Designing a minibinder for a Thermococcus EVE domain-containing protein

The target is an EVE domain-containing protein from Thermococcus, or possibly one domain of it.

Target sequence: MGSLAKYWIETSGPPTIDYIGKILVSPADKGYWKNMEKVSKGDIVYHYITSKGPEPVRRSFIGKSTVKEPAVQYDLDGMLDYVQSIIGENWDSRWEEFAKNRWGDYETFYIVELENFQRFSPPIPLKILKGVFRPTPMYLRSAPMKLVTMLEKGI

Starting binder sequence: MTIKEKYNSLKTKEEKKKFLRNILYNSDELGLESEETYDIVVKAAKKLGITEEEVEAAFDAVAEGEGPEKIEKIYANMEKIFEEILEEMQ

All structures here, and the effect of each swap on binding, come from computational prediction rather than measurement.

1. The E29K/F59M variant is predicted to associate with the target less readily than the running best, for now the starting design. Binder Glu29 forms salt bridges with target Lys34 and Lys38, and lysine in its place finds no steady partner. Binder Met59 keeps the phenylalanine's packing against target Thr136 and Pro137, though the pose shifts. The charge reversal is the likelier culprit.

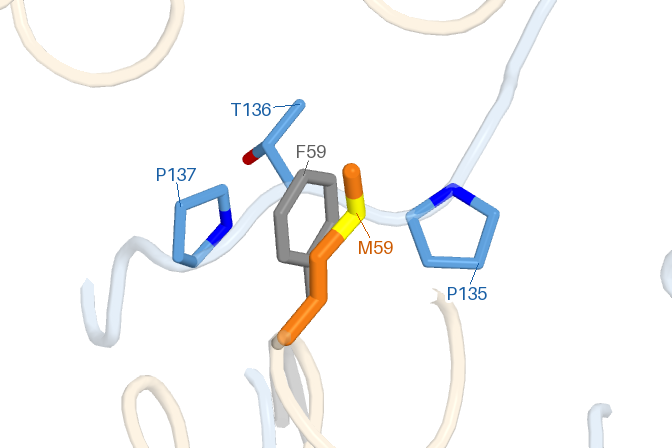
F59M beside target Pro135, Thr136 and Pro137, with the old side chain gray, the new one orange and target residues blue. Each close-up shows one of several predicted models, with close polar atoms joined by dashes; the text counts only contacts that most of the models share.

2. In terms of binding the target, E64I/G65Q is expected to make the binder inferior to the running best. Binder Glu64 hydrogen-bonds to target Thr50 and pairs with Lys52, while the binder's Gly65 backbone bonds to target Trp103. Neither replacement keeps a steady contact and the binder shifts, suggesting that this helix end helps position it.

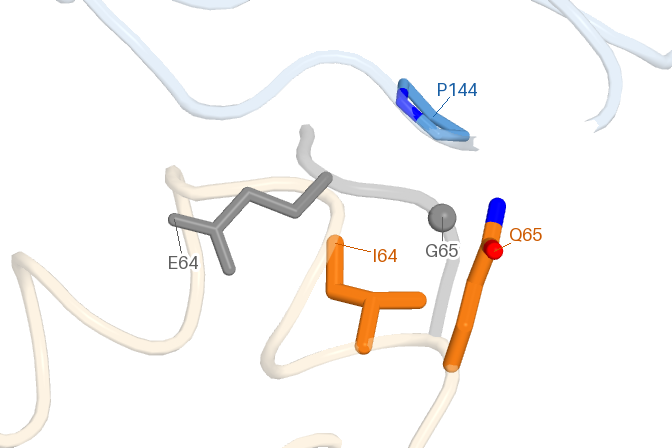
E64I/G65Q with target Pro144, the old binder overlaid on the new pose.

3. Judged against the running best, the E52S/E56R variant's predicted hold on the target is far looser. Binder Glu52 and Glu56 form salt bridges with target Arg134 and Arg59, respectively. With both acids gone, the binder cannot be placed reliably, and the new arginine may also repel target Arg59.

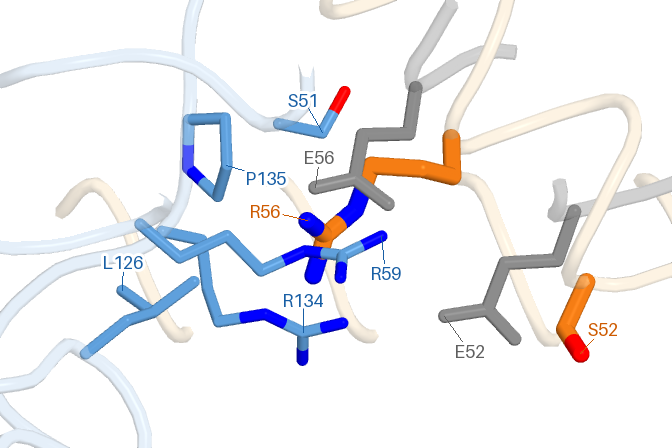
E52S/E56R overlaid on the earlier pose, with target Ser51, Arg59 and Arg134.

4. The S34R/A61G variant is modelled to associate less readily than the running best. Binder Ser34 hydrogen-bonds to the backbone of target Arg134. Arginine bonds to the target's Ser142 backbone instead, but presses against target Arg141, where like charges probably carry a cost. Binder position 61 only grazes target Lys52 either way.

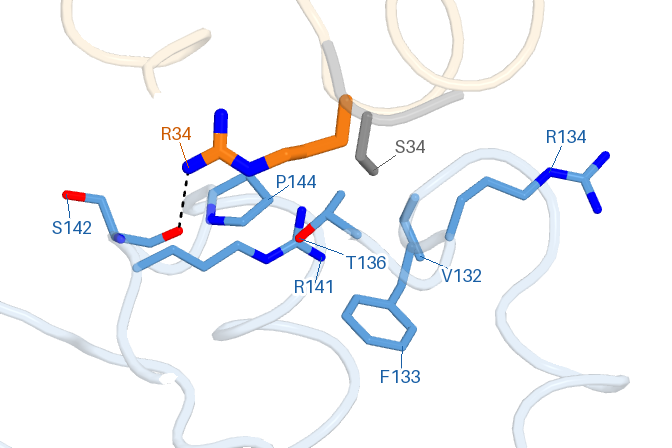
S34R with target Arg134, Arg141 and Ser142.

5. For target binding, E35S/Y38E is predicted to leave the binder inferior to the running best. Binder Glu35 and Tyr38 both rest against target Arg134, and the glutamate also bonds to the target's Gly131 backbone. The variant has no dependable pose, so a new acid near that arginine apparently cannot replace what is removed.

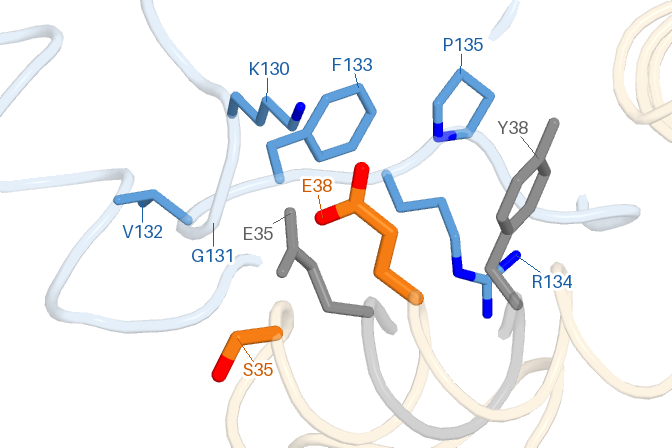
E35S/Y38E with the target loop from Lys130 to Pro135.

6. Next to the running best, the E52L/D60M variant's computed hold is much looser. Binder Glu52 pairs with target Arg134, and binder Asp60 lies against target Thr50 while hydrogen-bonding to Ser51. Hydrophobic side chains cannot reproduce those polar links, which may be why no convincing pose emerges.

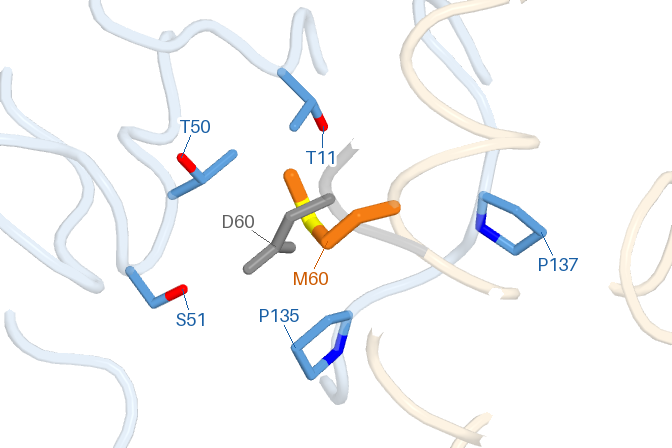
D60M overlaid on the earlier pose, with target Thr11, Thr50 and Ser51.

7. The F59Y/E64D variant is expected to associate far less readily than the running best. Binder Phe59, which sits against target Thr136 and Pro137, gains a hydroxyl, and the acid reaching target Thr50 and Lys52 becomes a carbon shorter. Both swaps look conservative, yet the binder's placement becomes too uncertain to show which does the damage.

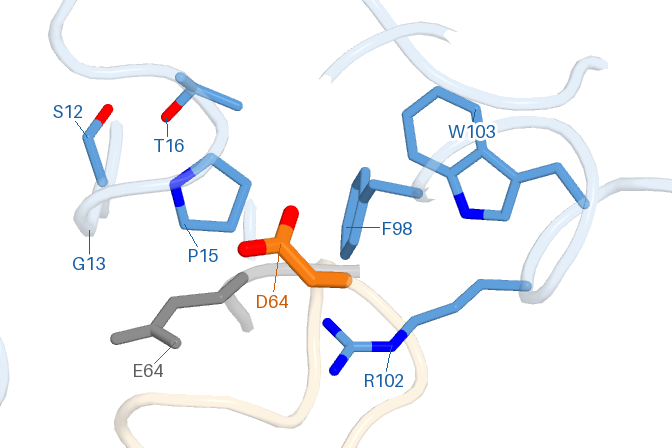
E64D overlaid on the earlier pose, with target Gly13, Arg102 and Trp103.

8. In terms of predicted binding, E64M/I71T makes the binder inferior to the running best. Binder Met64 settles against target Ser12, Gly13 and Thr16 but gives up the glutamate's bonds to target Thr50 and Lys52, which seems a poor trade. Binder position 71 has no steady contact before or after.

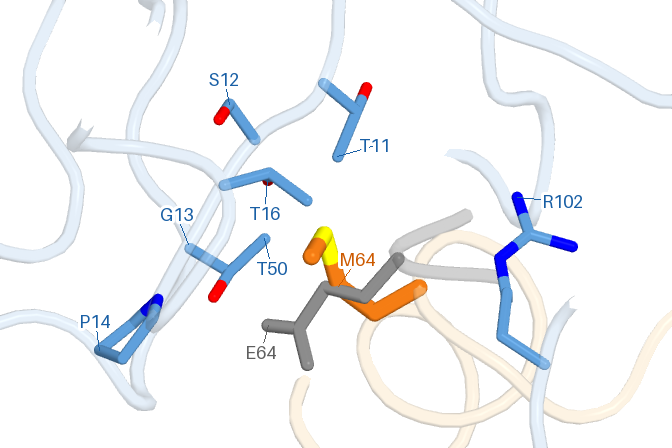
E64M with target Ser12, Gly13, Thr16 and Thr50.

9. Judged against the running best, the F59L/V62G variant's modelled hold is neither noticeably firmer nor looser. Binder Leu59 still meets target Thr136 and Pro137, so an aromatic ring seems optional. Binder Gly62 loses valine's packing against target Tyr32 and Pro137 but keeps its backbone bond to the tyrosine. New contacts from binder Tyr25, Ala63 and Pro68 may compensate. The starting design remains the running best.

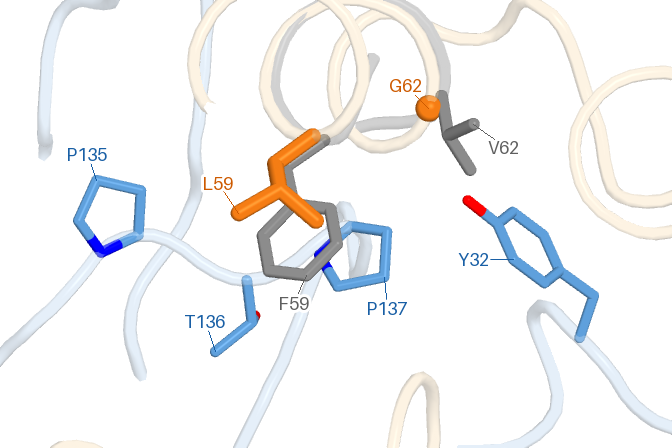
F59L/V62G with target Tyr32, Thr136 and Pro137.

10. The L24I/Y38W variant is predicted to associate more readily than the running best. Binder Trp38 lies against target Arg134 as tyrosine did, and that arginine gains packing from binder Ser34 and a salt bridge from binder Glu35. Binder Ile24 only brushes target Pro137. The broader ring plausibly seats the arginine better, though the swaps are not tested separately. Both are carried forward.

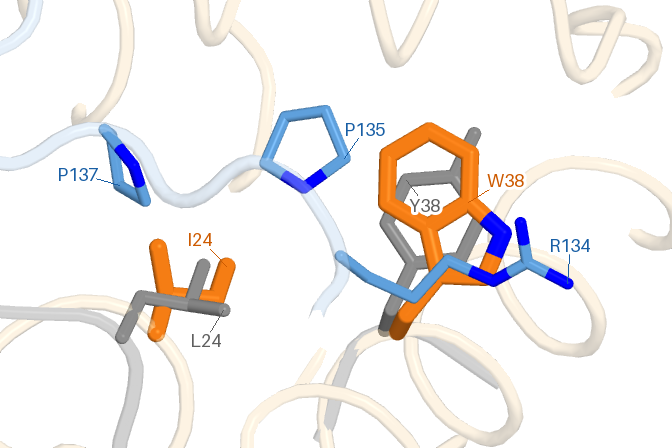
L24I/Y38W with target Arg134, Pro135 and Pro137.

11. For target binding, E56Q/F59S is expected to make the binder far inferior to the running best. Glutamine removes the charge that binder Glu56 offers target Arg59, and serine removes most of the surface that binder Phe59 lays against target Thr136 and Pro137. Either loss could explain the lack of a reliable pose.

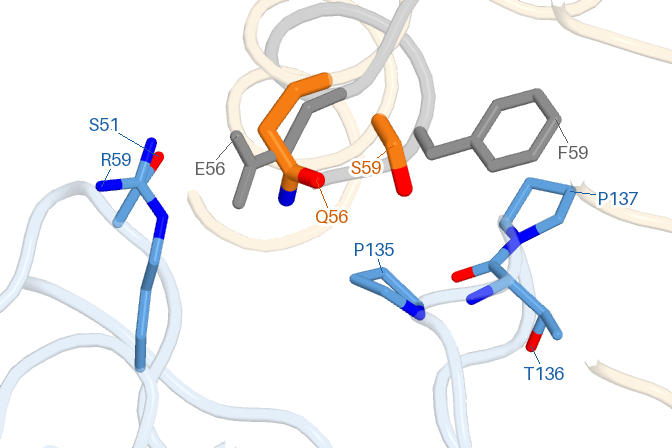
E56Q/F59S overlaid on the earlier pose, with target Arg59, Thr136 and Pro137.

12. Compared with the running best, the S34A/Y75F variant's predicted hold is firmer. Binder Ala34 gives up serine's hydrogen bond to the target's Arg134 backbone and nestles against target Phe133 as well as Arg134. A small nonpolar group may suit this loop, although binder position 75, without a steady target contact in either form, could act through the fold. Both swaps are kept.

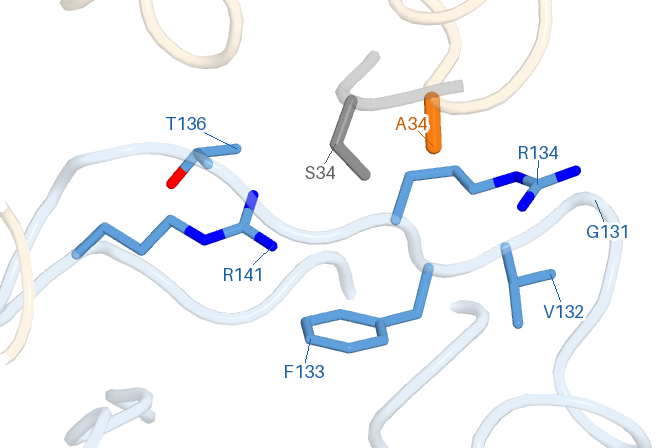
S34A with target Val132, Phe133 and Arg134.

13. The E52Q/E64V variant is computed to associate less readily than the running best. Binder Glu52 by now only skims target Arg134, so glutamine has little contact to lose. Binder Val64 touches target Thr11 and Ser12 instead of bonding to Thr50 and Lys52, and backbone bonds to target Tyr32 and Trp103 also disappear. The valine is the likelier cause.

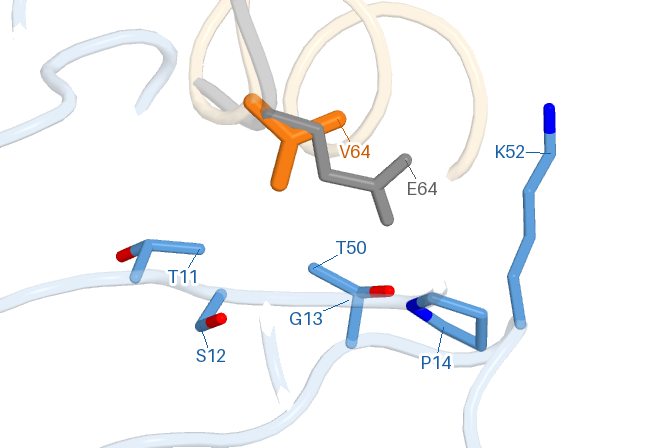
E64V with target Thr11, Ser12, Thr50 and Lys52.

14. In terms of binding the target, V41I/V62T is predicted to make the binder superior to the running best. Binder Thr62 keeps valine's contacts with target Tyr32 and Pro137, and binder position 41 still has no steady partner, so direct contacts do not explain the gain. Elsewhere, binder Ile71 reaches target Pro137, and binder Glu66 moves its salt bridge from target Arg102 to Lys52. Both swaps join the running best.

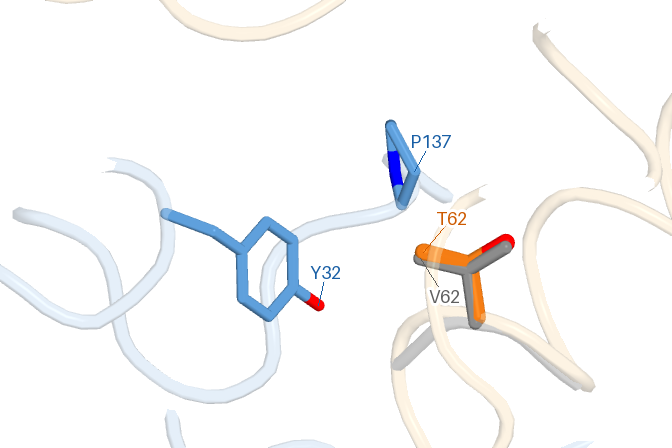
V62T with target Tyr32 and Pro137.

15. Judged against the running best, the E56S/T62F variant's expected hold is far looser. Binder Ser56 loses the salt bridge to target Arg59. Binder Phe62 adds contact with target Trp33 but forfeits the backbone bond to target Tyr32. The missing charge, the added bulk or both may be responsible.

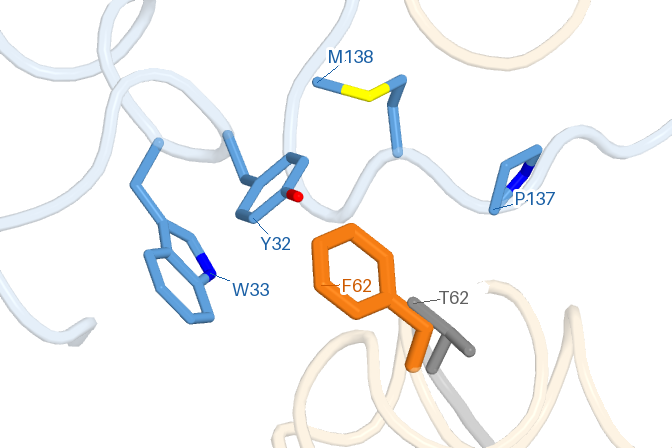
T62F with target Tyr32, Trp33 and Pro137.

16. The D28E/E64D variant is modelled to associate less readily than the running best. Binder Glu28 keeps the bond to the target's Ser142 backbone and adds a salt bridge to Arg141. Binder Asp64 still hydrogen-bonds to target Thr50 but loses the salt bridge to Lys52, suggesting that reach matters here as well as charge.

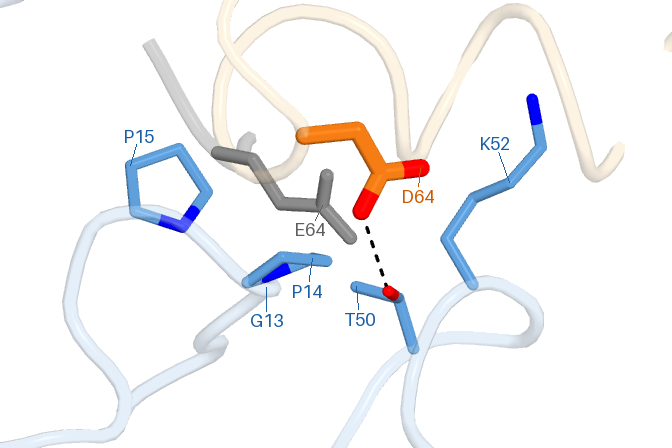
E64D with target Gly13, Thr50 and Lys52, the old binder overlaid on the new pose.

17. In predicted binding, E29H/E52D leaves the binder inferior to the running best. Binder His29, probably uncharged, loses the salt bridges to target Lys34 and Lys38, while binder Asp52 loses only a glancing contact with target Arg134. The first loss looks more important, though contacts also rearrange elsewhere.

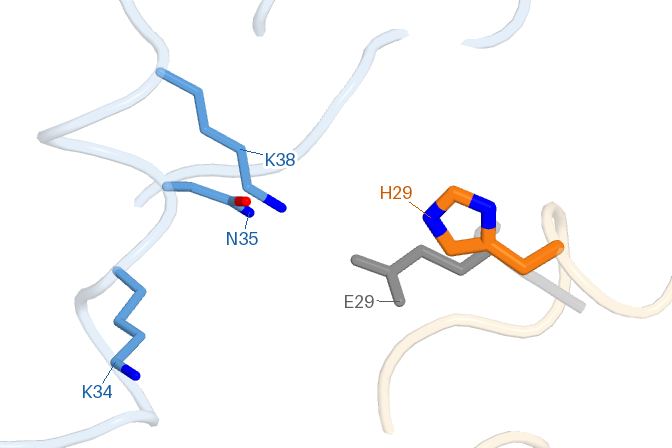
E29H with target Lys34, Asn35 and Lys38.

18. Set against the running best, the N26Q/F59Q variant's computed hold is looser. Binder Gln26 trades a hydrogen bond to target Lys34 for one to Asn35. Binder Gln59 keeps the packing against target Thr136 and Pro137 and adds a bond to the Pro135 backbone. Salt bridges lost elsewhere, to target Lys34 and Arg134, may outweigh the gains.

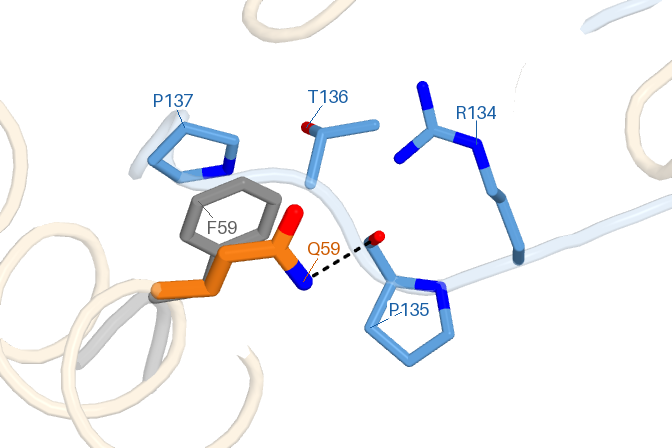
F59Q with target Pro135, Thr136 and Pro137.

The best design overall is variant 14, which carries L24I/S34A/Y38W/V41I/V62T/Y75F and is predicted to bind far better than the start.

Final binder sequence: MTIKEKYNSLKTKEEKKKFLRNIIYNSDELGLEAEETWDIIVKAAKKLGITEEEVEAAFDATAEGEGPEKIEKIFANMEKIFEEILEEMQ

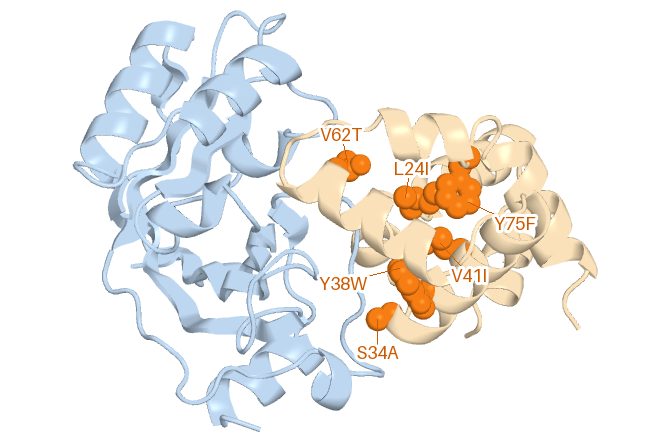
The final complex, with the target pale blue, the binder pale orange and side chains that differ from the start as orange spheres.

Because the swaps come in pairs, lessons about single positions are inferences. The predictions favor acids facing this target's lysines and arginines: binder Glu29 for target Lys34 and Lys38, binder Glu56 for target Arg59, and binder Glu64 for target Lys52 and nearby Thr50. Every variant that replaces one of them fares worse, and far worse whenever Glu56 goes. Binder Glu35, Glu52 and Asp60 also seem worth keeping, on less clear evidence.

Among these charges, the predictions favor close packing along the target loop from Val132 to Pro137. On the binder, that means a small residue such as alanine at 34, a broad aromatic at 38 against target Arg134, and phenylalanine or perhaps leucine at 59. Position 62 suits a compact residue such as threonine that preserves the backbone bond to target Tyr32. They disfavor positive charges at binder positions 29, 34 and 56, polar replacements at 59, a bulky ring at 62, and hydrophobic or shortened side chains at 64.